User: The target is Gp14, from Klumppvirus, and the binder is a nanobody, numbered sequentially along its chain.

Target sequence: MDILEAVLSDYMNNLPKRYSVSVEGDSENTNFDISVVGTSKGANCYISGGLIVADFWEWEHGEIEEIRSVEYTDIQKLKTSLARIR

Starting binder: QVQLVESGGGLVQPGGSLRLSCVDSRSISSSNILNWYRQAPGKERELVAALLPAGNPVYADSVKGRFTISRDNAKNTVYLQMRDLKPEDTAVYYCNLIDIRNPDYSPWGQGTQVTVSS

Co-folded model of the target and the binder:
């Protein structure tokens, strides 16, 4: 739990420039809002139930088209998912 | 229950500037997407600009380079800075908020009139 929170936070603090990120909440209930620069897509990432959760969203013409939630035990899988957003 | 309040509209000459504001005391600074729309008389409402989470802006081609969207989290306010205004920008401007955590509720304001008169 604590290790996964630290890993997520470290990744979010060191995101590549193609991502824009902001942080909400406190040290125990932190959410990371991510947008992929040059796209209308992103994710909200947080810890829930001992897992990394990412709620992937797409915005098109003023509306959210779909929200897809994915749970991860491994930060590398989250990194791969984010890298696929075009 | 949620009320967005647009302000900053008015009458301006071509080439002039205006800054519109959109305020929601509850939560504009959270994981919200804020859209700006406009509607001219007898026309369909059209998307003008949006501020996606983490400050990622999007613009319609017709306003790109002339309009700038920004956020002041301390004031819970999103701005639409409009420069080099043209008669075709005349419309009622509306803001619309989407919370990606609760996207089914997407409140609108009453709008603010922008008139560009030659």
């Amino acid at each position: 739990m604590d290790i996964l929170e630290a890993v997520l936070s470290d990744y979010m603090n060191n995101l590549p420039k193609r991502y824009s990120v902001s942080v909400e909440g406190d040290s125990e209930n932190t959410n990371f809002d991510i947008s992929v620069v040059g796209t209308s897509k992103g994710a909200n990432c947080y810890i829930s139930g001992g897992l990394i959760v990412a709620d992937f969203w797409e915005w098109e013409h003023g509306e959210i088209e779909e929200i897809r939630s994915v749970e991860y035990t491994d930060i590398q899988k989250l990194k791969t998912s984010l890298a696929r957003i075009r | 229950q949620v009320q967005l309040v647009e302000s900053g509209g008015g009458l301006v000459q071509p080439g002039g500037s205006l800054r519109l504001s959109c305020v929601d005391s509850r939560s504009i600074s959270s994981s919200n997407i804020l859209n700006w729309y406009r509607q001219a008389p007898g026309k369909e409402r059209e998307l003008v600009a949006a501020l996606l989470p983490a400050g990622n802006p999007v613009y319609a081609d017709s306003v790109k380079g002339r309009f700038t969207i920004s956020r002041d989290n301390a004031k819970n306010t999103v701005y639409l800075q409009m420069r080099d205004l043209k008669p075709e920008d005349t419309a009622v401007y509306y803001c619309n908020l989407i919370d990606i955590r609760n996207p089914d509720y997407s409140p609108w304001g009453q709008g603010t009139q922008v008139t560009v008169s030659s």

All structures and binding outcomes here are computed predictions, with nothing measured in the lab.

Would the R101T variant bind less well than the starting design?

Expert: Yes, it is predicted to bind less well. The binder's Arg101, in CDR3, rests against the target's Asn31. Threonine is shorter and uncharged, and the variant has no reliable docking position from which to read new contacts.

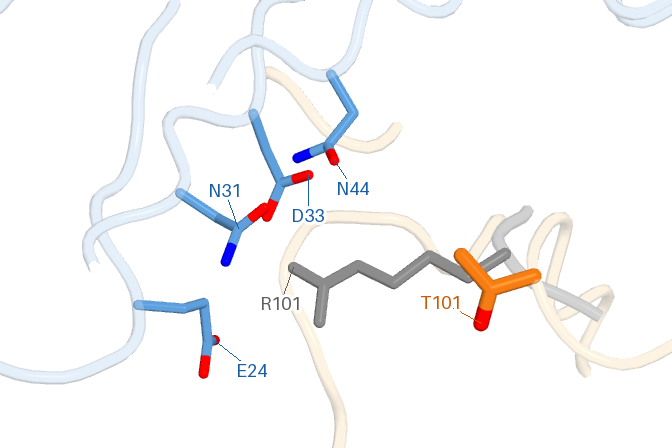
R101T overlaid on the earlier pose near Glu24, Asn31 and Asp33, with the old side chain gray, the new one orange and target residues blue. Dashes in these pictures mark polar contacts in a single prediction; the text goes by what most predictions agree on, which may be fewer bonds.

User: Does R101L strengthen binding?

Expert: No, predicted binding gets much weaker, and the binder cannot be placed with confidence. Leucine offers only hydrocarbon where arginine meets the target's polar Asn31, which may be a poor match.

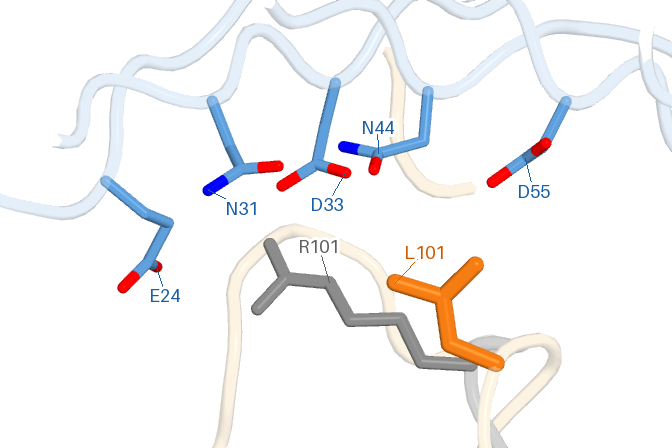
R101L overlaid on the earlier pose, near the target's Glu24, Asn31 and Asp33.

User: Quick check on S31N: gain, loss, or wash?

Expert: A predicted wash. Ser31 in CDR1 only grazes the target's Glu24 and Asp33. Asparagine sits against Asp33, and the binder's Pro103 picks up the target's Ile64, but neither brings a clear benefit. Serine stays.

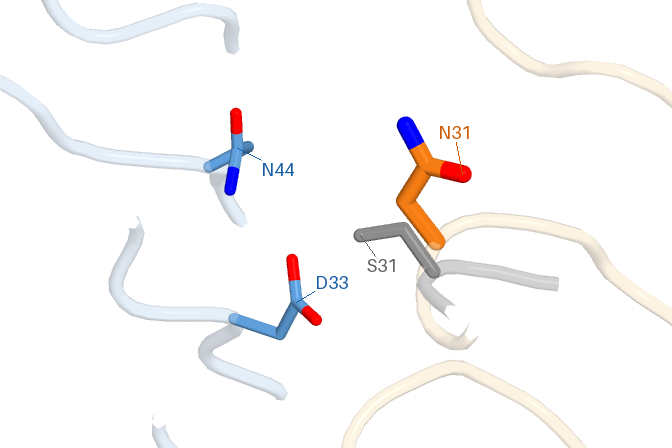
S31N with the target's Asp33 and Asn44.

User: Does binding get worse or better with R101N?

Expert: Much worse, by prediction, with no dependable pose. Asparagine is polar, so polarity alone apparently cannot replace arginine against the target's Asn31. Reach or charge may matter in this setting.

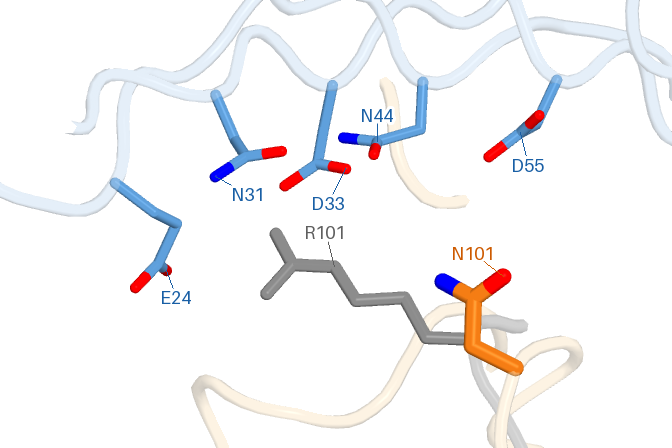
R101N overlaid on the earlier pose, near the target's Glu24, Asn31 and Asp33.

User: Does V58F improve the fit at the interface?

Expert: Yes, modelled binding improves. Both valine and phenylalanine at this CDR2 position lie against the target's Trp59, but an aromatic ring can probably cover more of the tryptophan's broad face. This variant becomes the working design.

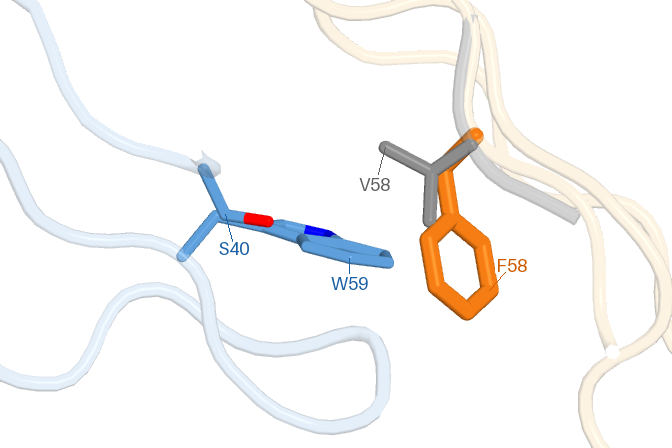
V58F with the target's Ser40 and Trp59.

User: Rate S31R, I33A and L52D together.

Expert: Very harmful, as predicted, and the docking becomes uncertain. In the working design, Ser31 hydrogen-bonds through its backbone to the target's Asp33, Ile33 in CDR1 leans on the target's Trp59 and Ile64, and Leu52 in CDR2 meets its Ser40 and Trp59. Shrinking one hydrophobic side chain and charging another could strip Trp59 of its cover, though no swap can be blamed individually.

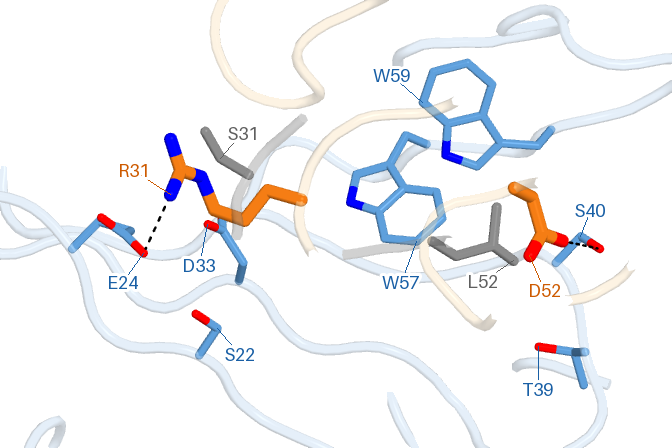
L52D and S31R with target residues including Asp33, Ser40 and Trp59.

User: Would a variant with S29G, I33S and G55T bind less well than the working design?

Expert: Yes, far less well in the prediction, which finds no convincing pose. The binder's Ser29 and Gly55 only brush the target's Glu24 and Ser20, respectively. Losing Ile33's hydrophobic contact with the target's Trp59 and Ile64 is a plausible cause, but the glycine changes could also disturb the loops.

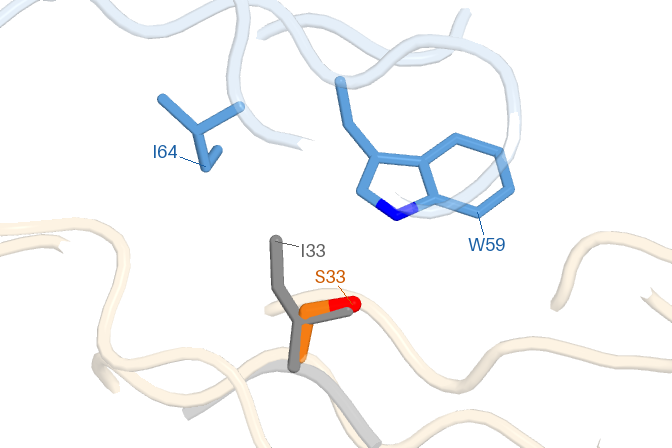
I33S overlaid on the earlier pose, beside the target's Trp59 and Ile64.

User: Does F58E strengthen binding?

Expert: No, computed binding weakens sharply, and the binder's placement is unresolved. Glutamate puts a negative charge where the ring meets the target's Trp59, a surface that seems to want a hydrophobic partner.

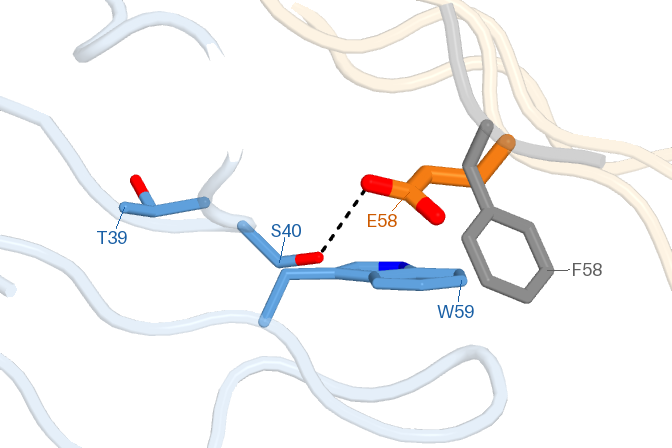
F58E with the target's Thr39, Ser40 and Trp59.

User: S30G: gain, loss, or wash?

Expert: A predicted loss. Ser30 in CDR1 hydrogen-bonds to the target's Ser22, Glu24 and Asp33, while glycine merely skims Ser22. The binder's Ser31 gains a bond to Asp33 and its Arg101 reaches Glu24, but Pro53 and Ala54 lose backbone bonds to the target's Ser35 and Ser20. In this setting, the new contacts apparently fail to make up for the old.

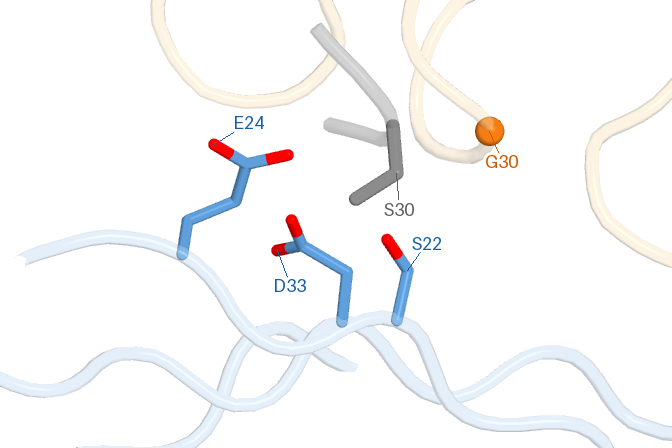
S30G with the target's Ser22, Glu24 and Asp33.

User: Is binding worse or better with S29A, P53K and R101K?

Expert: Predicted to be far worse, without a trustworthy pose. The binder's Ser29 and Arg101 touch the target only lightly here, whereas Pro53 in CDR2 sits on the target's Trp57 and bonds through its backbone to Ser35. A flexible, charged lysine might upset that arrangement, but the swaps' effects cannot be separated.

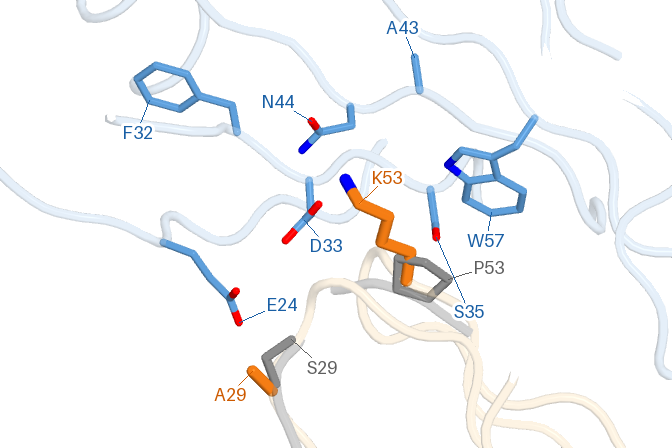
P53K and S29A overlaid on the earlier pose, with target residues including Glu24, Ser35 and Trp57.

User: Does I100L make the surfaces more complementary?

Expert: Yes, predicted binding improves. Ile100 in CDR3 contacts the target's Trp57, and leucine reaches both Trp57 and Ile64. Branching farther from the backbone may suit this hydrophobic patch. The binder's Ile98 also meets Ile64, and its Ser31 gains a hydrogen bond to the target's Asp33. Leu100 joins Phe58 in the working design.

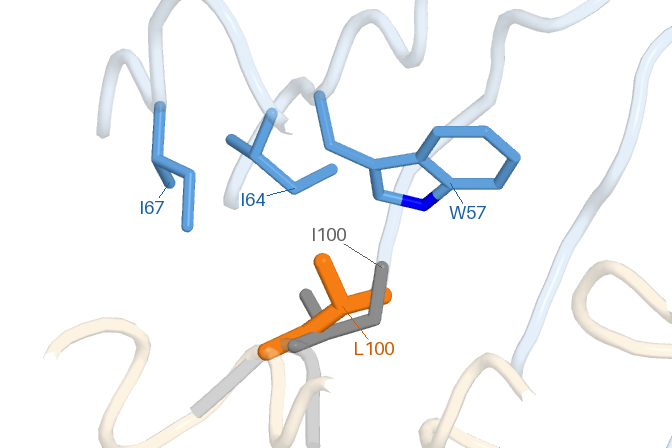
I100L with the target's Trp57, Ile64 and Ile67.

User: How would you rate P103F?

Expert: Harmful, according to the prediction. Pro103 in CDR3 rests on the target's Ile67, while phenylalanine meets Trp57, Ile64 and Glu66 instead. The binder's Tyr37 and Tyr105 gain hydrogen bonds to the target's backbone, but its Ser30 loses bonds to Glu24 and Asp33, and Pro53 loses its bond to Ser35. Fitting the ring here may come at the other loops' expense.

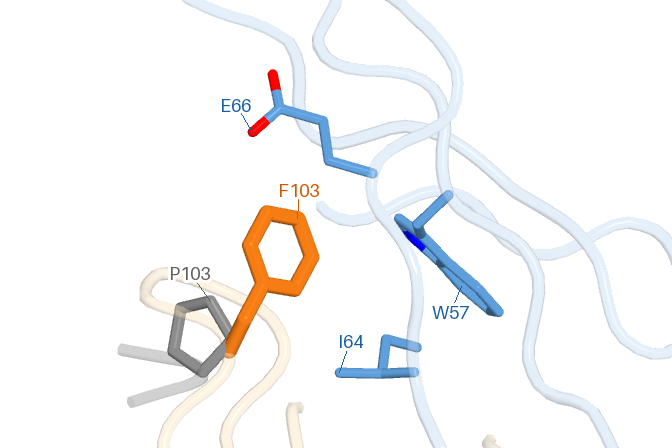
P103F with the target's Trp57, Ile64 and Glu66, the old binder overlaid on the new pose.

User: Would F58Y bind less well than the working design?

Expert: No, it is expected to bind about as well. Tyrosine keeps the contact with the target's Trp59, suggesting that the ring is what counts. The binder's Ser31 loses its hydrogen bond to Asp33 at no evident cost. Phe58 stays.

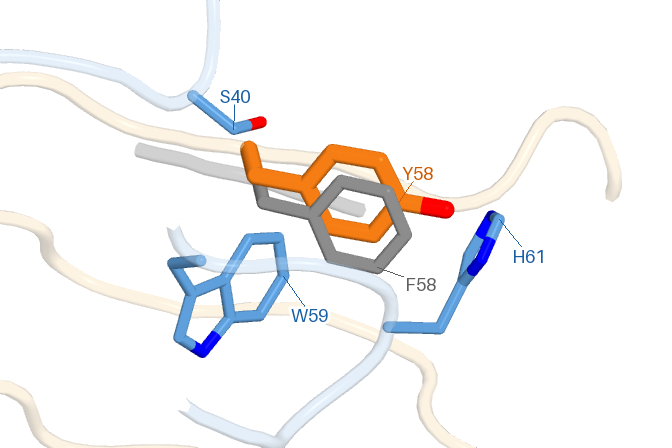
F58Y with the target's Ser40, Trp59 and His61.

User: Does R101T strengthen binding in the current working design?

Expert: No, predicted binding gets much weaker. Arg101 now forms a salt bridge with the target's Glu24. Threonine cannot supply that charge pairing and finds no lasting contact of its own, which probably explains the drop.

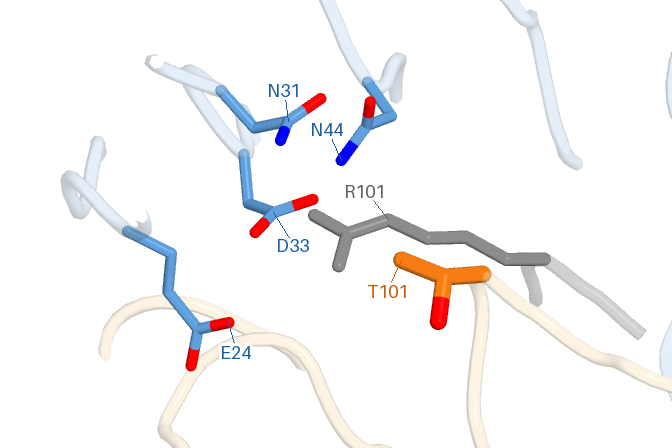
R101T with the target's Glu24, Asn31, Asp33 and Asn44.

User: S30G, R101T and P103F together: gain, loss, or wash?

Expert: A predicted gain, although each swap lost ground when tried alone. Gly30 gives up serine's hydrogen bonds to the target's Ser22, Glu24 and Asp33. Thr101 forgoes the Glu24 salt bridge but now lies against the target's Asn31, hydrogen-bonds to Asp33 and makes a backbone bond to Asn44. Phe103 keeps proline's contact with the target's Ile67 and adds Asp55 and Trp57.

Elsewhere, the binder's Ile33 gains Trp57 and its framework Tyr37 bonds to the backbone of the target's Gly62, while Pro53 and Ala54 lose their backbone bonds. The binder seems to settle into a different fit that suits the swaps jointly. All three enter the working design.

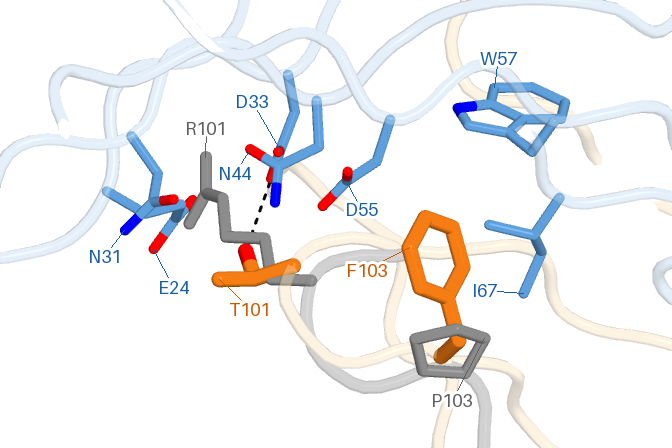
R101T and P103F with target residues including Asp33, Asn44, Trp57 and Ile67, the old binder overlaid on the new pose.

User: Does Y105R make binding worse or better?

Expert: Much worse, the prediction says. Tyr105 in CDR3 lies along the target's Glu63 and hydrogen-bonds to the backbone of Ile64. Arginine forms a salt bridge with Glu63 and bonds to the backbone of Gly62. However, the binder's Asn35 loses its bonds to Trp59 and Gly62, and its Ile33 leaves Trp57. The new charge pair seems to cost more central contacts.

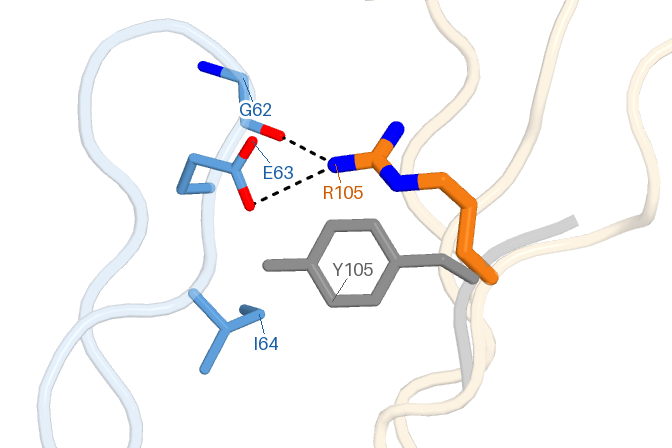
Y105R with the target's Gly62, Glu63 and Ile64.

User: Does A54G improve the fit?

Expert: No, modelled binding worsens. Ala54 in CDR2 touches the target's Val37, while glycine only grazes Ser20, Val21 and Ser22. The binder's Pro53 regains its backbone bond to Ser35, but Ile98 and Thr101 lose contact with the target's Glu63 and Asn31, respectively. The methyl group may help steady this fit.

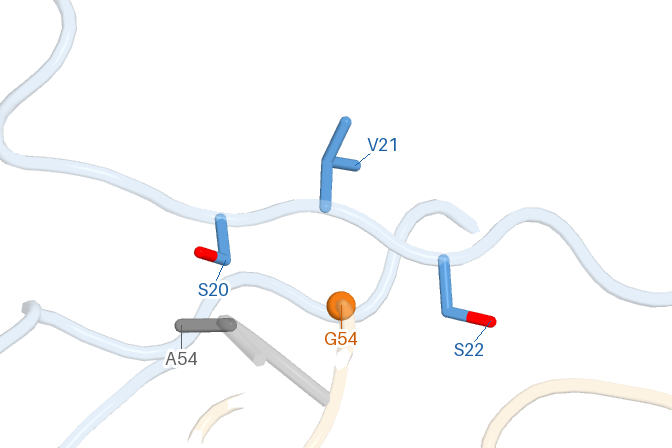
A54G with the target's Ser20, Val21 and Ser22, the old binder overlaid on the new pose.

User: Rate F103G.

Expert: Predicted to be very harmful. The ring spans the target's Asp55, Trp57 and Ile67, whereas glycine scarcely reaches Ile67. The binder's Leu52 and Pro53 move onto Trp57, but its Ala54 leaves Val37. Removing the ring probably opens a gap and loosens CDR3.

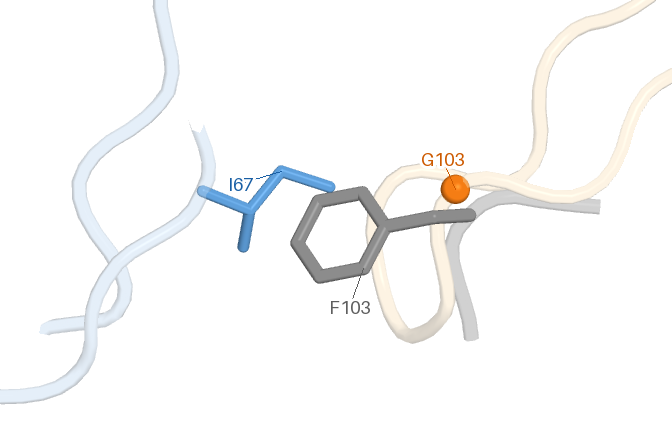
F103G with the target's Ile67, the old binder overlaid on the new pose.

User: Would F103Y bind less well than the working design?

Expert: Yes, it is predicted to bind far less well. Tyrosine keeps the contacts with the target's Asp55, Trp57 and Ile67, and even adds a hydrogen bond to Asp55's backbone, so the contacts do not explain the loss. Phe103 stays.

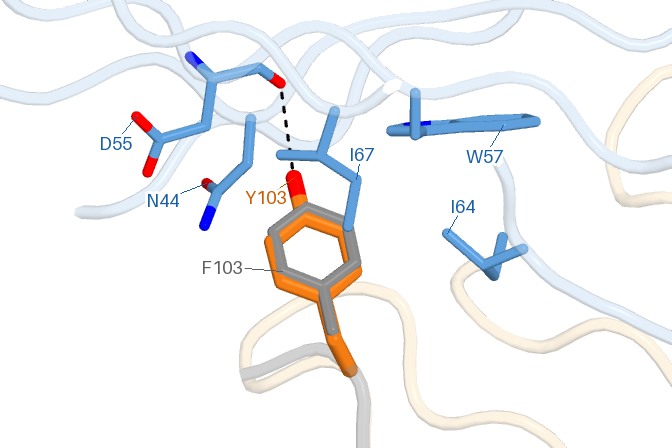
F103Y with target residues including Asp55, Trp57 and Ile67.

User: Which design is best overall, and what does this target want from a binder?

Expert: The best carries S30G, V58F, I100L, R101T and P103F. It is predicted to bind far better than the start, with a confidently modelled interface.

Final binder: QVQLVESGGGLVQPGGSLRLSCVDSRSISGSNILNWYRQAPGKERELVAALLPAGNPFYADSVKGRFTISRDNAKNTVYLQMRDLKPEDTAVYYCNLIDLTNFDYSPWGQGTQVTVSS

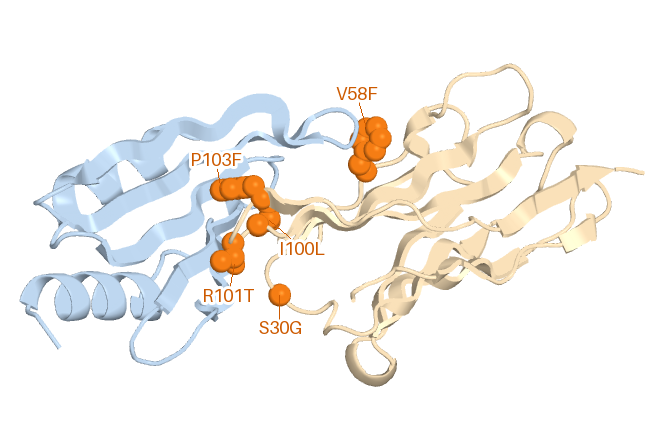
The final complex, with the target pale blue, the binder pale orange and side chains that differ from the start as orange spheres.

The predictions favor hydrophobic cover for the target's two exposed tryptophans. The binder's Ile33, Leu47, Ala50, Leu52 and Phe58 surround Trp59, with either phenylalanine or tyrosine suiting position 58. Ile33, Leu100 and Phe103 cover Trp57, and Ala54 adds a small contact with the target's Val37.

Around that core, they favor neutral hydrogen-bonding groups: the binder's Asn35, Tyr37 and Tyr105 along the target's stretch from Trp59 to Ile64, and Ser31 and Thr101 at its Asp33. Gly30, Thr101 and Phe103 are favored as a set. Without the other two, position 101 does best as arginine.

They disfavor glutamate at binder position 58, arginine at 105, glycine at 54, and glycine or tyrosine at 103. Shrinking Ile33 or charging Leu52 or Pro53 also looks risky, though those swaps appear only in combinations.